User: The target is subunit IIA of a PTS sorbitol transporter from Actinomycetes.

Target sequence: MAVYYESTILRAGEEAPDMLDGGVVILYADPIPDALESVSVVHSPAGAPEREVRVGDVFRLGEEEVELIAVGDRAHENLKTLGHIVVYVNPEEGTQLLPGAVHGRGTVSLPSAGAKLSLSGQP

Starting minibinder, 91 residues: SEILLKLKYELLDKVNAAKNAGDEAKVREVQSEYIIKLKGEKEREDGDKGKIREFTVLLVAMMESMLVGVDDGKSNEEIREIHDAYVPLFQ

Modelled complex:
């Protein structure tokens, strides 16, 4: 397991807890469109992802981990370009996999400013 | 609804106009304006919090894919193709 993407949480919008109640985390790096602030968890990446996102990778948010079980076909490009990725945690069977999203199994909670996030997996 | 569909195509036209003018700040302003308009109209039409959340995620996904296309220098037709790939995913 090797970390290939690292970032620091800057802030979470007022509606981000509500999105989390539905099992969804919307990650976005600055600059973020103003209207997206309220639903997003904003972060500052240390750099671009060193490789593509894959099924079986581990998304870590603070102390919580989510193992990826599906990866949308635009997830890597959006993460690389905008720091944007939508993480569905423990989605119900049949939940549609959106192009910019990943599905995973695990746990997630609302991170504090200064918390870390990462993606890791086999090289 | 017809109103939501109209707003999605207004968004497309304005994004392409801003792109053609080379105005990157305007593209982001248009996206922020239309998130408010589209989310507000969805809330007005359907009060179910789960459906509004799903709508919001789709809207963000469409706008971000369009923005990536703009940043990559894609043509107006290519931006329309990105937009149109998302439109049927909205319910």

What is the site like?

Reply: It combines nonpolar target residues, including Leu36, Val39 and Leu98, with charged ones such as Glu15 and Asp18. The binder meets it mainly through helices 2 and 3. All structures and binding effects here are computed, not measured.

User: Binder Ile35, in helix 2, rests against target Ala35 and Leu36. Does the mutation I35F make a better or a worse binder?

Reply: A far better one, by prediction, and it becomes the baseline. Phe35 keeps both contacts and reaches target Val39, so the ring probably covers this nonpolar patch more fully.

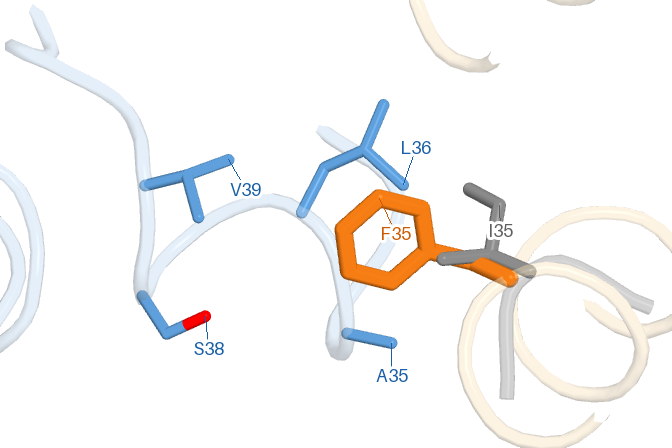
I35F is shown with the old side chain gray, the new one orange, and target Ala35, Leu36, Ser38 and Val39 blue. Here and below, any dashes link polar atoms that lie close in one sampled model; some don't hold up in repeat predictions, and the text doesn't count them.

User: Binder Glu64, in helix 3, hydrogen-bonds to target Tyr28 and touches Leu82 and His84. Does E64K bind more tightly than the baseline?

Reply: No, less tightly in the predictions. The binder sits differently, with Lys64 against target Leu98. A long, positive side chain may not suit the original location.

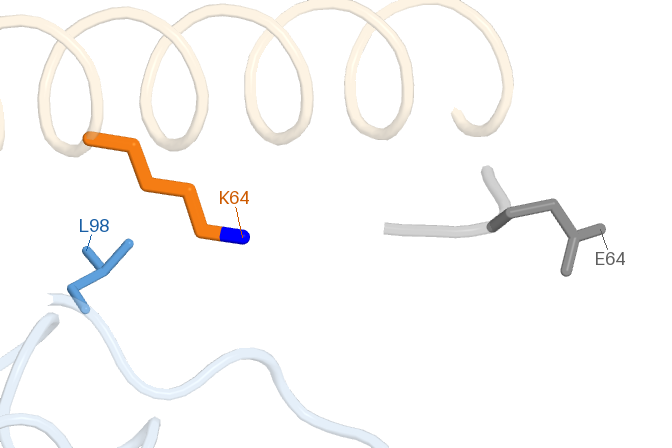
E64K appears beside target Leu98, with the old binder laid onto the new pose.

User: Binder Lys49, in helix 3, only grazes target Asp18. Would you expect K49M to destabilise the complex?

Reply: No, predicted stability stays about the same, and Lys49 is kept. Met49 finds no lasting partner, suggesting that the lysine contributes little here.

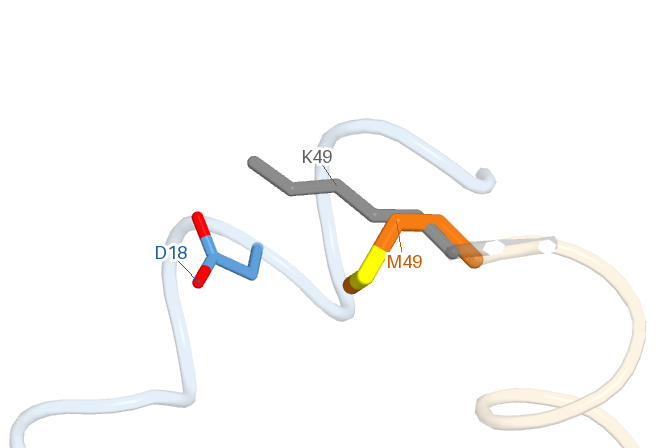
K49M is shown with target Asp18.

User: Binder Phe35 covers target Ala35, Leu36 and Val39. Is the binder better or worse with F35N?

Reply: Far worse, as computed. The binder cannot be placed reliably, so its contacts are unknown. A small polar amide is presumably a poor substitute for the ring.

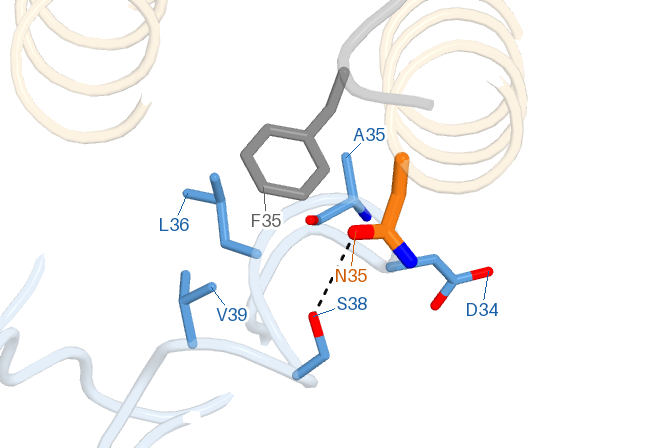
F35N is shown near target Ala35, Leu36 and Val39.

User: Binder Val57, in helix 3, touches target Val24 and Tyr88. Does V57M tighten binding?

Reply: No, predicted binding is weaker. Met57 reaches target Met19, Val24, Ile26 and Val86, but binder Thr56 and Val60 lose target Val39 and Leu36, respectively. The longer chain may disturb neighbouring packing.

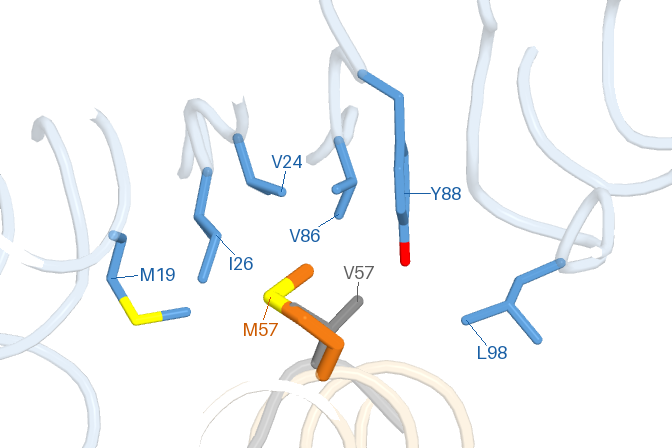
V57M is shown among target Met19, Val24, Ile26, Val86 and Tyr88.

User: Would V57Y, replacing that same valine, destabilise the complex?

Reply: Yes, that is the prediction. Tyr57 keeps target Val24 and Tyr88 and adds Val86 and Leu98. The contacts alone do not explain the loss, though the ring may be too bulky.

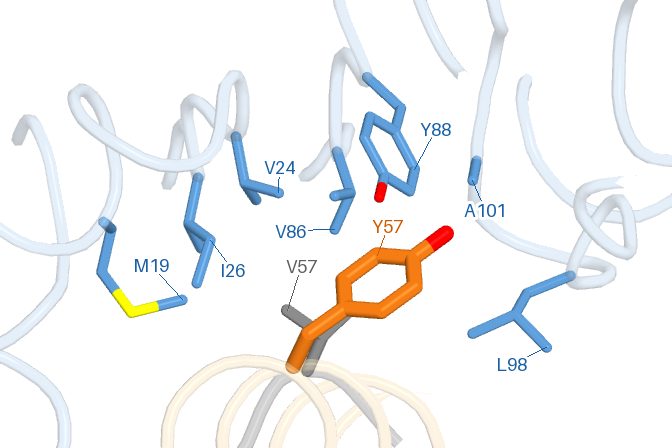
V57Y is shown among target Val24, Val86, Tyr88 and Leu98.

User: And does V57K make a better or a worse binder?

Reply: A far worse one in the predictions, so Val57 stays. Lys57 still touches target Val24 and Tyr88, but several contacts elsewhere disappear. Burying a charge probably adds to the cost of a longer chain.

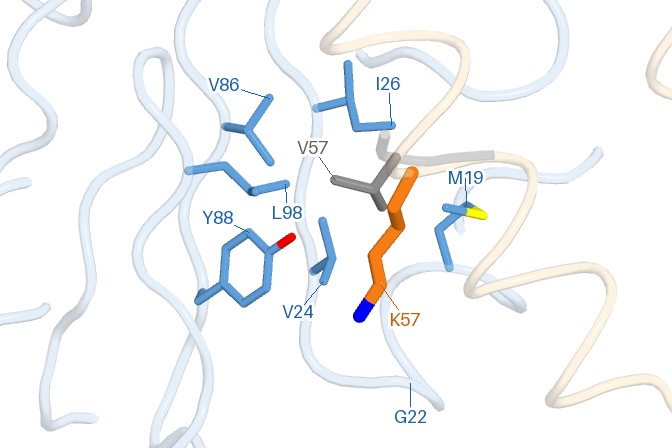
V57K is shown among target Val24, Ile26, Val86 and Tyr88.

User: Binder Tyr86, in helix 4, lies against target Pro99. Does Y86R bind more tightly?

Reply: No, about as tightly, as modelled, and the baseline stands. Arg86 only brushes target Arg74 and Pro99, so the ring's packing seems dispensable.

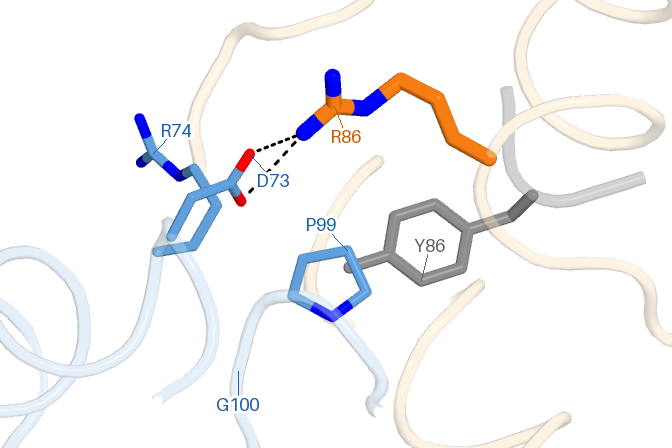
Y86R is shown near target Arg74 and Pro99.

User: Back at binder Phe35, on target Ala35, Leu36 and Val39, would F35V destabilise the complex?

Reply: Yes, it is predicted to. Binder Val35 keeps target Ala35 and Leu36 but misses Val39, as isoleucine does. This supports the idea that phenylalanine's reach matters.

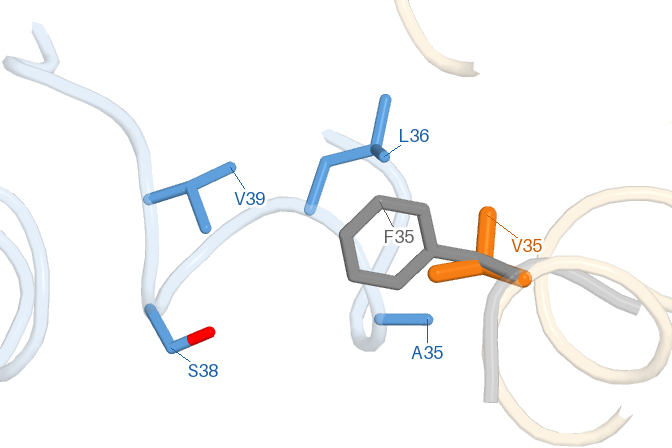
F35V is shown with target Ala35, Leu36 and Val39.

User: Binder Arg53, in helix 3, touches target Met19 and Gly22 and hydrogen-bonds to the Asp18 backbone. Is R53M better or worse?

Reply: Neither; predicted binding is comparable, and Arg53 stays. Met53 keeps the packing without the hydrogen bond, which therefore seems to add little.

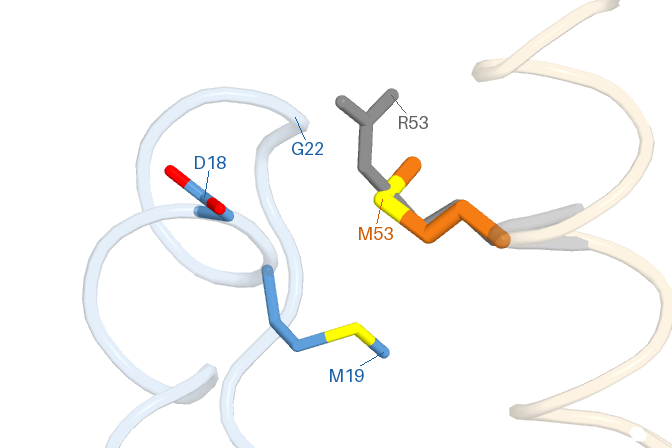
R53M is shown with target Asp18, Met19 and Gly22.

User: Binder Leu89, in helix 4, scarcely reaches target Gln96 and Leu98. Does L89S bind more tightly than the baseline?

Reply: No, computed binding is much the same, so Leu89 remains. Ser89 hydrogen-bonds to target Gln96, perhaps merely replacing a bond to water.

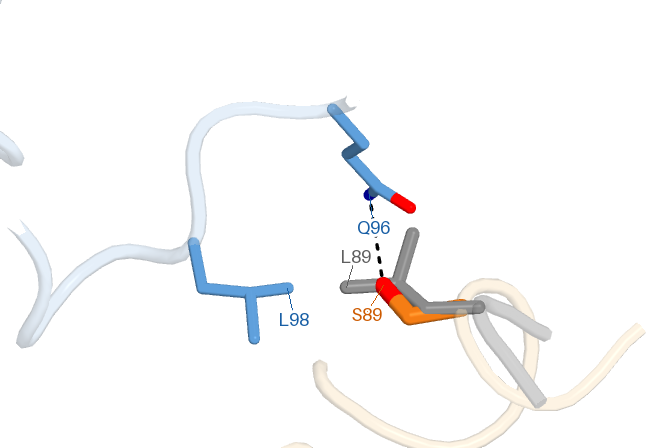
L89S is shown with target Gln96 and Leu98.

User: Binder Arg28, in helix 2, leans on target Pro33. Would you expect R28W to destabilise the complex?

Reply: No, stability is expected to stay similar, and the baseline is unchanged. Trp28 spreads across target Pro31, Ile32 and Pro33, but the wider contact brings no clear benefit.

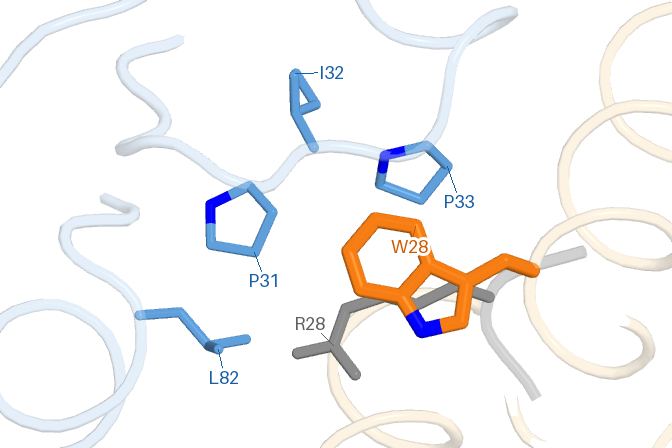
R28W is shown beside target Pro31, Ile32 and Pro33.

User: Does R28Y, replacing the same arginine, make a better or a worse binder?

Reply: A better one, by prediction, and it joins I35F in the baseline. Binder Tyr28 lies along target Pro31, Ile32 and Pro33, while binder Gln31 and Leu67 also meet Pro33. Aromatic rings often pack well against proline, but tryptophan touches the same residues, so the ring's contacts alone do not explain the gain.

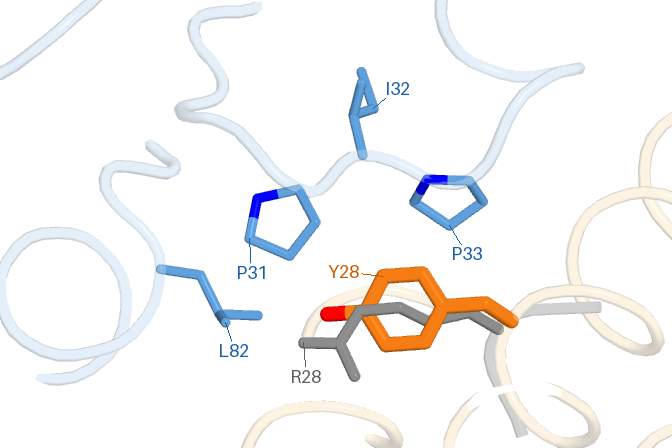
R28Y is shown beside target Pro31, Ile32 and Pro33.

User: Binder Glu64 now touches target Tyr28 and His84, without its hydrogen bond. Does E64A bind more tightly?

Reply: Yes, far more tightly in the predictions, and it is carried forward. Ala64 touches only target His84, and binder Leu67 regains target Leu82. Alanine probably relieves crowding or avoids partly burying a charge.

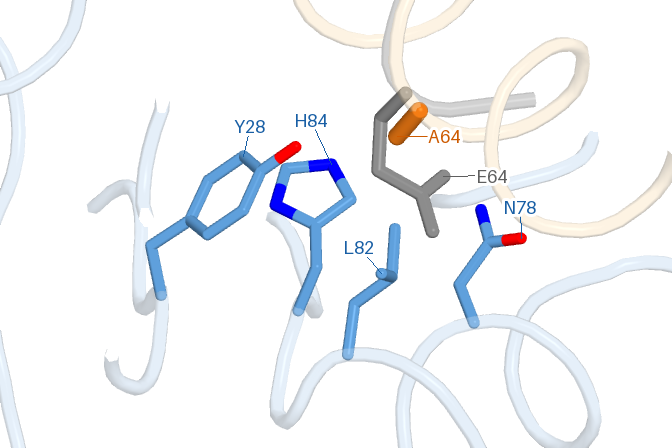
E64A is shown with target Tyr28, Asn78, Leu82 and His84.

User: Binder Tyr28 covers target Pro31, Ile32 and Pro33. Would reverting it with Y28R destabilise this baseline?

Reply: No, modelled stability is about the same, and tyrosine is kept. Arg28 touches target Pro31 and Pro33 and hydrogen-bonds to the Pro31 backbone, which may compensate. Tyrosine's advantage seems to depend on the rest of the interface.

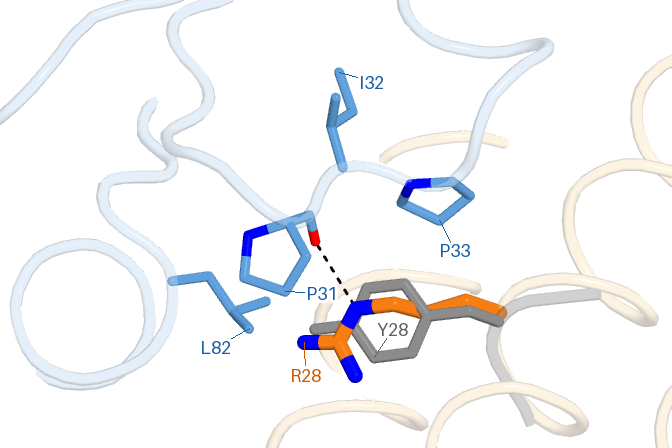
Y28R is shown beside target Pro31, Ile32 and Pro33.

User: Binder Asp72, in helix 3, has no persistent target contact. Is D72N better or worse?

Reply: Neither; the prediction is comparable, and Asp72 stays. Asn72 hydrogen-bonds to target Glu77, a contact that may be too exposed to matter.

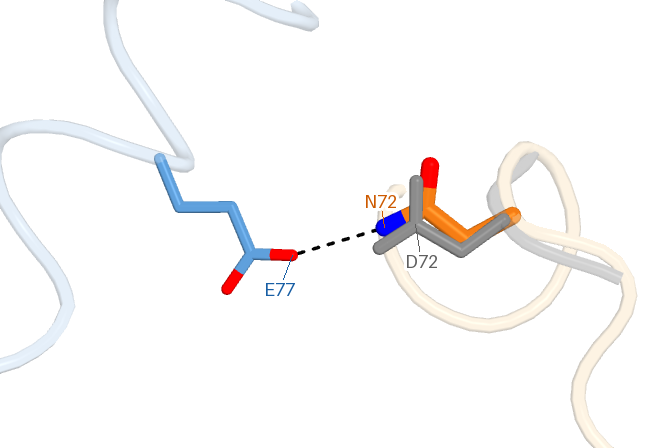
D72N is shown with target Glu77.

User: Binder Ala64 sits against target His84. Does A64I tighten binding?

Reply: No, it loosens predicted binding. Ile64 adds target Tyr28, but binder Gln31 and Ser32 lose target Pro33. Since isoleucine is uncharged, size itself probably matters here.

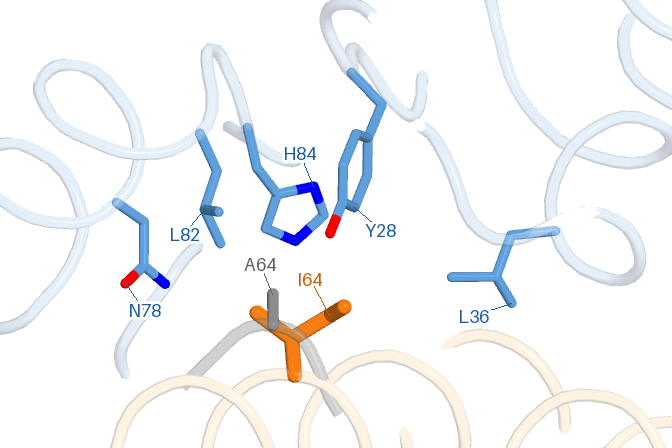
A64I is shown among target Tyr28, Leu36, Leu82 and His84.

User: Binder Ser32, in helix 2, touches target Pro33 and hydrogen-bonds to the Ala35 backbone. Would S32F destabilise the complex?

Reply: Yes, severely, as computed. Phe32 meets target Asp34 and Ala35 without that hydrogen bond, and binder Tyr28 loses target Pro31 and Ile32. The ring may wedge the helix away from the loop, though this trial cannot separate bulk from the lost bond.

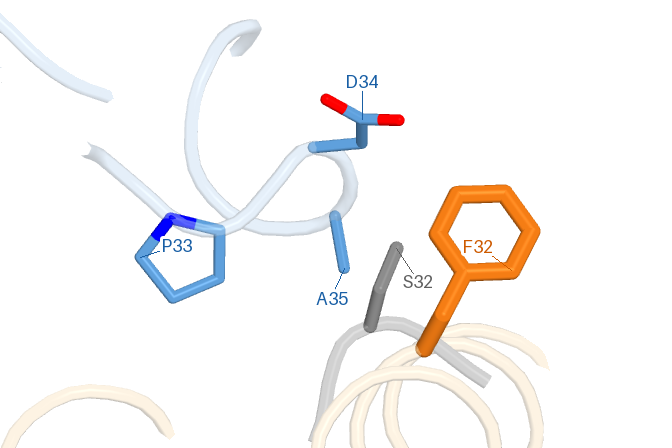
S32F is shown with target Pro33, Asp34 and Ala35.

User: Which design ranks best overall?

Reply: R28Y+I35F+E64A, which is predicted to bind far better than the start. Its sequence is: SEILLKLKYELLDKVNAAKNAGDEAKVYEVQSEYFIKLKGEKEREDGDKGKIREFTVLLVAMMASMLVGVDDGKSNEEIREIHDAYVPLFQ

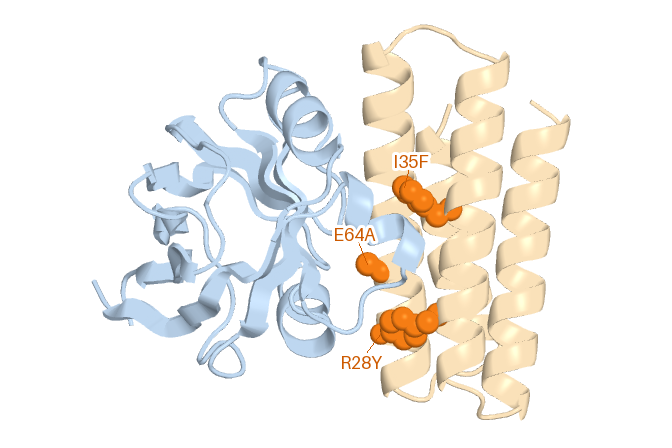
The final complex shows the target in pale blue and the binder in pale orange, with R28Y+I35F+E64A as orange spheres.

User: What does this target want from a binder?

Reply: The predictions favor close, mostly nonpolar packing from binder helices 2 and 3. The largest gains come from phenylalanine at 35, spanning target Ala35, Leu36 and Val39, and a small alanine at 64, beside target His84. Compact valine suits position 57, against target Val24 and Tyr88, and serine suits 32, where it bonds to the target backbone. Tyrosine at 28 can help along the target's Pro31 to Pro33 loop, though arginine does about as well once Ala64 is present.

The predictions disfavor smaller or polar residues at binder position 35, larger ones at 32, 57 and 64, and especially lysine at 57. The mutations tried at 49, 53, 72, 86 and 89 change little. Extra contacts alone do not ensure better predicted binding, and a side chain apparently needs to fit without displacing its neighbours.